Biochemist: What surface does this antibody Fv cover on its target, small ribosomal subunit protein bS20 from unclassified Ignavibacteriota?

The target is: MANHQSSVKRIRQTKKRNLYNREYKKQVRVAVRAVRESTEYATGMDNLSTAIKVLDRASAKGILHKNNVSRRKSRLSKFIKSLKKD

The starting Fv is: VH: QVQLVQSGAEVKKPGASVKLSCKASGYTFTEYYMHWVRQAPGQSLEWLGWIRPKDGKTQYSQKFQDRVTITRDTSARTSYMELSSLRSGDTAVYFCARGILTRSTVILDYWGKGTLVTVSS VL: DIQMTQSPDSLAVSLGERATINCKSSQSLLSSSGEINGLAWYQQKPGQPPKVLIYWALLRASGVPDRFSASGSGTDFTLTISSLQAADVAVYYCHQSHSSPYTFGQGTKVEIK

Co-folded model of the target and the binder:
């Protein structure tokens, strides 16, 4: 009885965690896409700030590996900087 | 601190025109679109158009295209909206709002406090 | 024009309870890339301009409390307030920027029961 109740609790917690991870990965995809769709430096920097925030949270929650996050942030930053006009 | 400061309330008679102003501060004026949106008393919001301050390009709601003109003065960091041939149905609060643009979406992230325009005989 | 229809028009919820607002568009708001919906949620209190809460259908704007969340894609979208507070009494609007003219829903008034 106690072991069965423990198993039910673990299944429920795993399901809730998987849903959280799925939702967070969706936010990452959207934020990254918005950076890639930027055409102006200023609004691109706003979008980049959002993407960095979402990526850092995903890393802190263990949803994405820190090396993956670091690589994405670098690529996105380089892209936005390329929009700057002198 | 982004601010959009709008001109004061206006009372107009039918057939007149009104020109409202929206002065921006706290950001680079030319890097963000300015939108104009109105709200009649007790009703929903209605988008009028946008201006791209860099070159003055505009897009208007087709409903208002014949009567609305949106302009800007980049040195004054100010956008203007003029609505002509006023009628009682134009009584509303008129807002300016800063737009963050991607290729596919607009976010209206900062709004002015609005200007009440009353059209009455 | 893309029509935006909210439901319900008015919603009364007890303090601390969940409030759910739906928004339906007459056309898909999903970008050609298939990743971004041109859908935002705005909060408006009496005598104030609208304030953006959620953009791209799911991202919370800066300074917006965690009790606000959103979901949906394509034509069906939801705003949720997980635990209603007195400060959340307002009219809520969905807004599409997928295609011009950019249009708002008719609004949903949220009140304390």

Structural biologist: It covers a mostly helical surface, where small hydrophobic side chains lie among basic and acidic ones. Every structure and outcome here is computed, and none of these binders has been made or tested. HC and LC mark the antibody's heavy and light chains, each numbered sequentially. Each variant is compared with the parent, the best design so far.

Biochemist: LC Ser33, in CDR-L1, rests against target Arg33 and hydrogen-bonds to target Glu37. Does LC S33D strengthen the antibody's hold?

Structural biologist: No, predicted binding gets much weaker. The variant cannot be placed reliably on the target, but a plausible cause is repulsion between the new carboxylate and target Glu37.

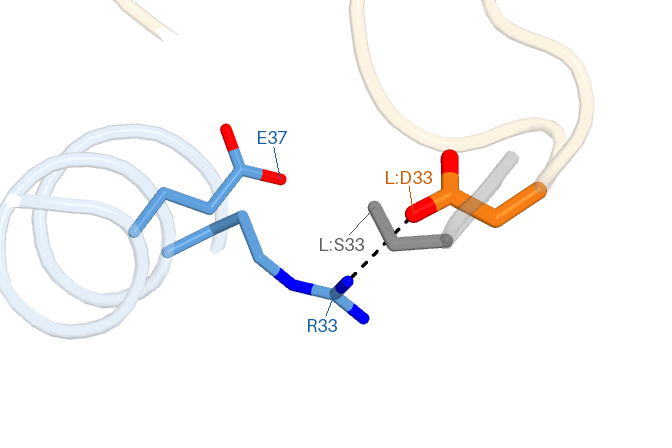
LC S33D is shown with the old side chain in gray, the new one in orange, and target Arg33 and Glu37 in blue. Only one of the repeated predictions is pictured each time, with dashes for its possible hydrogen bonds; the discussion ignores those that don't recur across predictions.

Biochemist: LC Leu58, in CDR-L2, lies against target Lys26 and Gln27. Is binding enhanced by LC L58D?

Structural biologist: No, it is predicted to be greatly diminished, with no dependable binding arrangement. Leucine probably covers the hydrocarbon stems of those side chains, which a short, charged aspartate would do poorly, even beside a lysine.

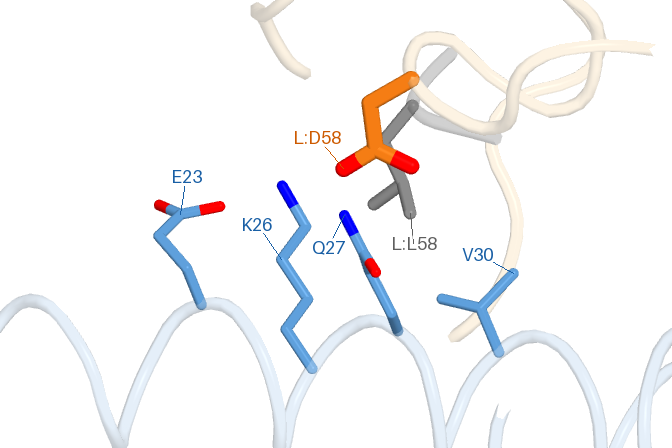
LC L58D is shown with target Glu23, Lys26, Gln27 and Val30.

Biochemist: LC Ile36, in CDR-L1, contacts target Arg33 and Ala34. Does LC I36F damage binding?

Structural biologist: It does; modelled binding suffers badly, and the new contacts are uncertain. Both residues are hydrophobic, so I suspect the ring is too large or the wrong shape for this spot.

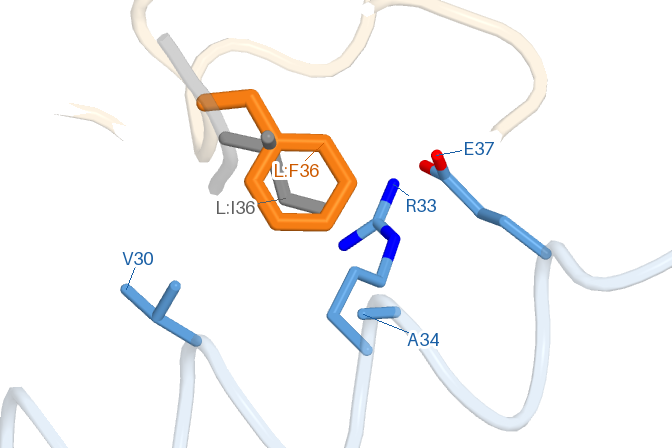
LC I36F is shown with target Val30, Arg33, Ala34 and Glu37.

Biochemist: Next door, LC Glu35 forms a salt bridge with target Arg29 and leans on target Arg33. Is binding preserved in LC E35V?

Structural biologist: Preserved and improved, in the prediction, so this becomes the parent. Valine nestles against target Arg29, Val30 and Arg33, while LC Leu58 loses contact with target Gln27. A nonpolar fit against the target's valine and arginine stems seems to be worth more than the salt bridge.

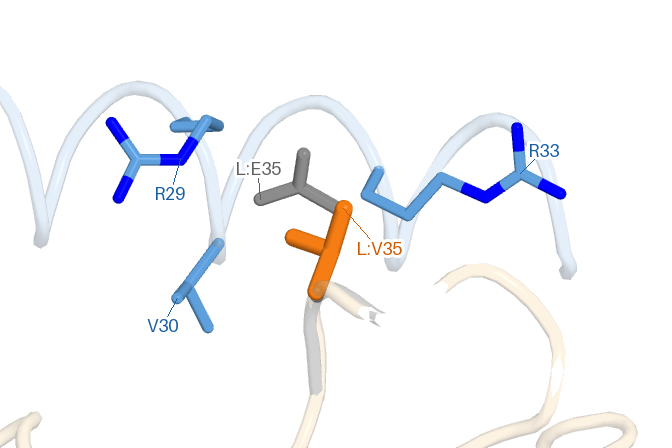
LC E35V is shown with target Arg29, Val30 and Arg33.

Biochemist: With LC Val35 now against target Arg29, Val30 and Arg33, can LC V35W out-bind the parent?

Structural biologist: No, it is predicted to fall far short, and no trustworthy complex emerges. The bulky indole probably cannot fit where valine does.

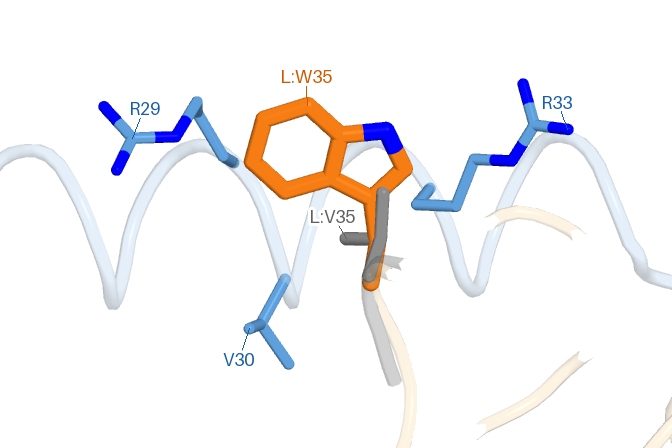
LC V35W is shown with target Arg29, Val30 and Arg33.

Biochemist: HC Glu31, in CDR-H1, touches target Ala42 and sits near the like-charged Glu40. In CDR-H3, HC Ile100 contacts target Thr43 and Asp46, and HC Thr102 grazes target Ala34, Glu37 and Asn47. Does HC E31L+I100L+T102A strengthen the hold?

Structural biologist: No, computed binding gets much weaker, and the antibody's placement is unclear. Any relief of charge repulsion may be outweighed by altered packing, but no single mutation can be blamed.

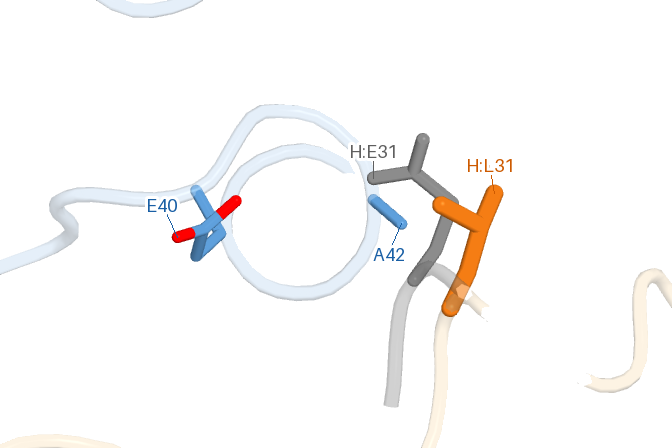
HC E31L is shown with target Glu40 and Ala42.

Biochemist: Back in CDR-L2, LC Leu58 still rests on target Lys26. Is binding enhanced by LC L58K?

Structural biologist: No, expected binding is sharply diminished, without a reliable structure to inspect. The new lysine may repel target Lys26. Since aspartate also fares badly, the simpler inference is that this position needs a nonpolar side chain.

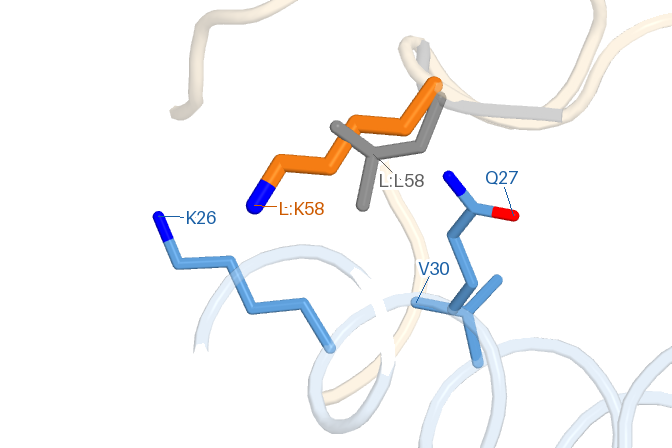
LC L58K is laid onto the parent's pose, with target Lys26, Gln27 and Val30.

Biochemist: HC Arg98, at the base of CDR-H3, makes only glancing contact with target Asp46. Assess whether HC R98L damages binding.

Structural biologist: It does; predicted binding suffers severely, and the complex is poorly defined. That faint contact doesn't explain the loss. Arginine might support the loop's shape or complement the nearby negative charge.

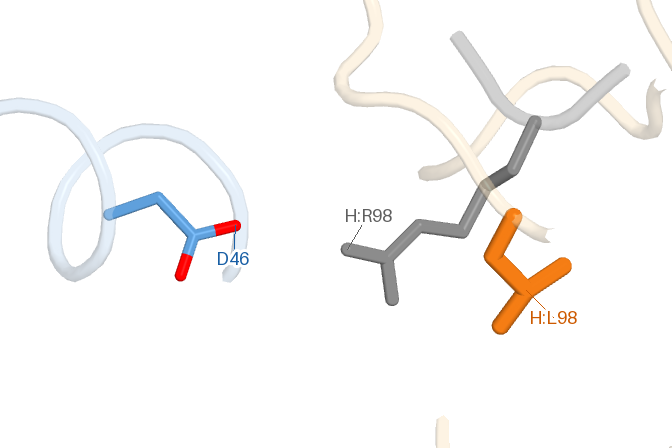
HC R98L is shown with target Asp46.

Biochemist: HC Tyr32, in CDR-H1, lies over target Ala42 and Thr43 and hydrogen-bonds to target Asp46. Is binding preserved in HC Y32N?

Structural biologist: No, it's predicted to be reduced. Asparagine only brushes target Asp46, probably lacking the ring's reach and surface. Target Glu40 loses both its salt bridge with HC Lys54 and its proximity to HC Glu31. LC Ser33 regains a hydrogen bond to target Glu37 that the parent lacks, apparently without compensating.

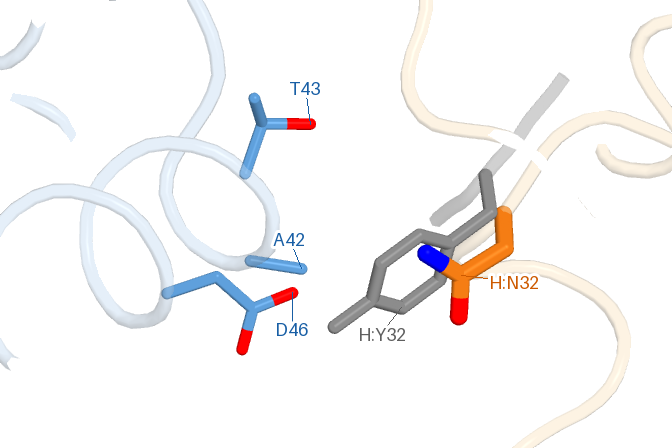
HC Y32N is shown with target Ala42, Thr43 and Asp46.

Biochemist: Returning to LC Val35 and its contacts with target Arg29, Val30 and Arg33, can LC V35F out-bind the parent?

Structural biologist: No, it falls short in the prediction. Phenylalanine keeps only target Arg33, although LC Ser33 again hydrogen-bonds to target Glu37. The ring seems unable to settle as closely as valine.

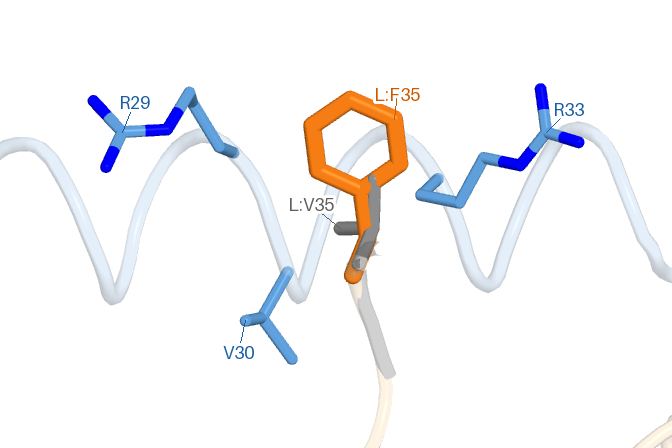
LC V35F is shown with target Arg29, Val30 and Arg33.

Biochemist: HC Ile100 sits against target Thr43 and Asp46. Does HC I100V strengthen the hold?

Structural biologist: No, modelled binding stays roughly where it is, and the parent stands. Valine keeps target Thr43 but loses Asp46, and HC Arg103 no longer rests against target Glu37. Those contacts appear to contribute little.

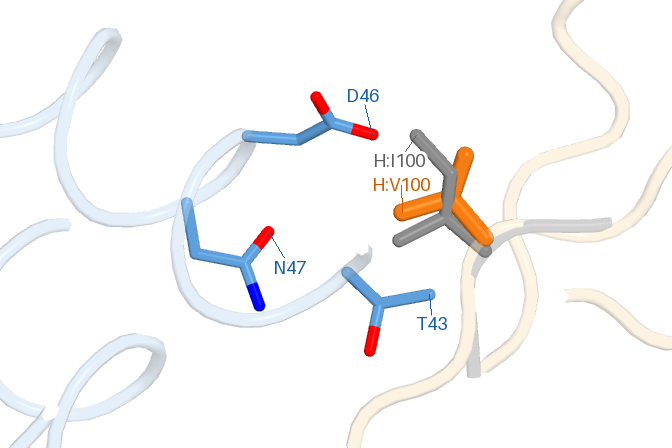
HC I100V is shown with target Thr43, Asp46 and Asn47.

Biochemist: LC V35Y puts a phenol where valine meets target Arg29, Val30 and Arg33. Is binding enhanced?

Structural biologist: No, computed binding is diminished. Like phenylalanine, tyrosine retains only target Arg33, with LC Ser33 bonding to target Glu37. All three aromatics trail valine, which suggests limited room.

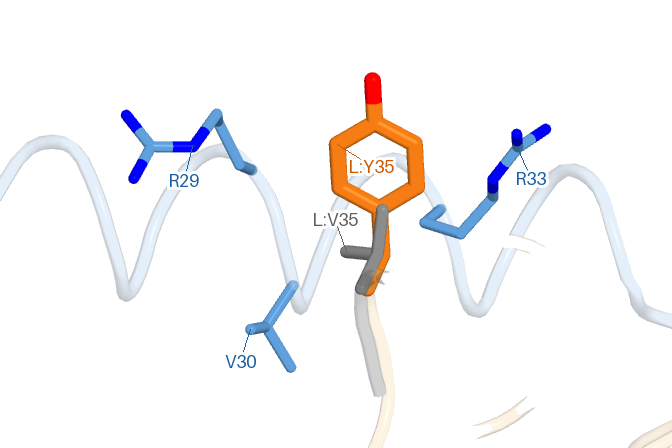
LC V35Y is shown with target Arg29, Val30 and Arg33.

Biochemist: HC Leu101, in CDR-H3, just skims target Thr43. Does HC L101A damage binding?

Structural biologist: It doesn't; predicted binding improves, and this becomes the parent. Alanine is also marginal to target Thr43, while framework residue LC Tyr55 now presses against target Thr50. The local contacts don't explain the gain, though trimming the loop may let the antibody seat better.

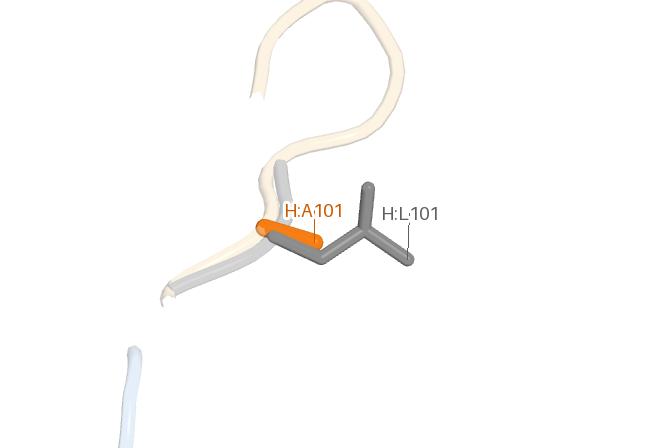
HC L101A is shown with no target residue close enough to be drawn.

Biochemist: In this parent's CDR-L2, LC Leu58 contacts target Lys26, LC Leu59 contacts target Val30, and LC Ser62 hardly reaches target Lys53. Can LC L58I+L59I+S62E out-bind the parent?

Structural biologist: Yes, it is predicted to, and all three mutations carry forward. LC Ile58 spans target Lys26, Gln27 and Val30, LC Ile59 meets target Gln27, and LC Glu62 forms a salt bridge with target Lys53. LC Ser33 also picks up contact with target Arg33. Broader packing and charge pairing could both help, but their contributions can't be separated.

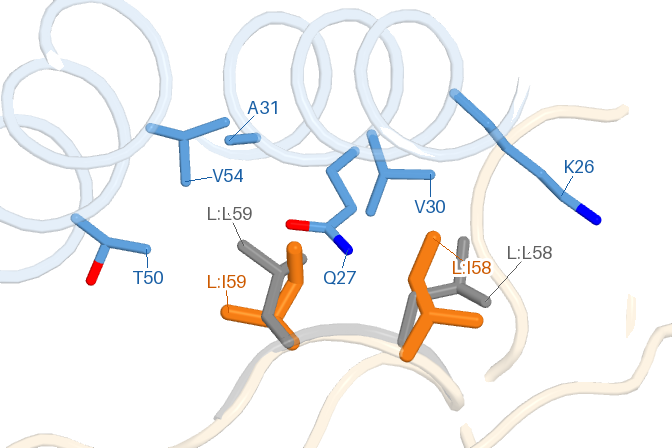
LC L58I+L59I is shown with target residues including Lys26, Gln27, Val30 and Ala31.

Biochemist: In the same loop, LC Arg60 sits near another positive charge, target Arg57. Can LC R60N out-bind the parent?

Structural biologist: No, the prediction is a tie, so the parent stays. Asparagine makes no lasting target contact. LC Asp66 gains a salt bridge with target Arg57, while LC Ser33 loses contact with target Arg33. These changes may offset each other, or simply matter little.

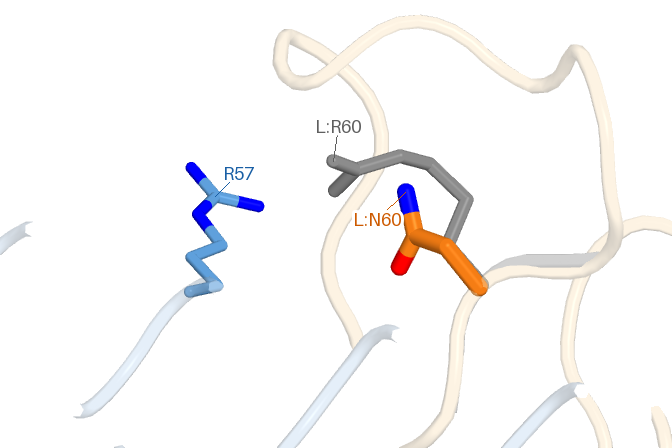
LC R60N is shown with target Arg57.

Biochemist: Which design is best overall?

Structural biologist: The one combining HC L101A with LC E35V+L58I+L59I+S62E. It is predicted to bind far better than the starting Fv, with a confidently modelled interface.

Its sequence is: VH: QVQLVQSGAEVKKPGASVKLSCKASGYTFTEYYMHWVRQAPGQSLEWLGWIRPKDGKTQYSQKFQDRVTITRDTSARTSYMELSSLRSGDTAVYFCARGIATRSTVILDYWGKGTLVTVSS VL: DIQMTQSPDSLAVSLGERATINCKSSQSLLSSSGVINGLAWYQQKPGQPPKVLIYWAIIRAEGVPDRFSASGSGTDFTLTISSLQAADVAVYYCHQSHSSPYTFGQGTKVEIK

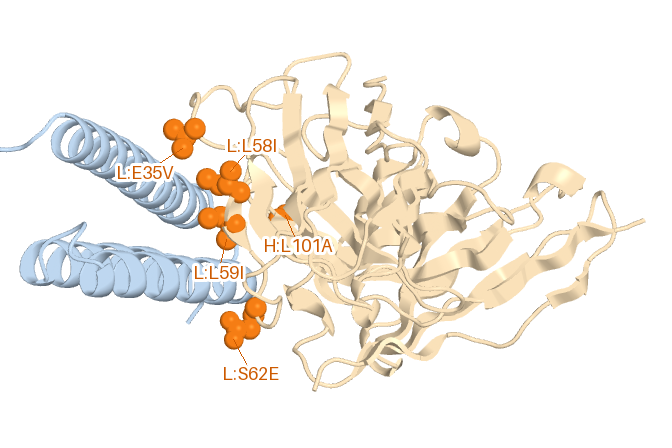
The whole final complex is shown with the target in pale blue, the binder in pale orange, and side chains that differ from the start as orange spheres.

Biochemist: So what does this target want from a binder?

Structural biologist: Along the target helix from Lys26 to Ala34, the predictions favor branched aliphatic side chains: valine at LC 35 and isoleucine at LC 36, alongside isoleucines at LC 58 and 59. Those last two are supported only as a set with LC Glu62, which pairs with target Lys53.

Near the target's acidic residues, they favor keeping HC Tyr32 for its ring and hydrogen bond, retaining HC Arg98, and using a small alanine at HC 101. HC 100 tolerates isoleucine or valine, and LC 60 arginine or asparagine.

Other modelled contacts are never probed by mutation. LC Trp56 covers target Val30, Ala34 and Asn47, and LC Tyr55 hydrogen-bonds to target Thr50. HC Lys54 pairs with target Glu40, while HC Ser104 and the backbone of HC Arg103 hydrogen-bond to target Glu37.

The predictions disfavor aromatics at LC 35, phenylalanine at LC 36, either charge at LC 58, aspartate at LC 33, and the combination HC E31L+I100L+T102A. Charged as this surface is, a close nonpolar fit against its long side chains can apparently serve better than an opposite charge.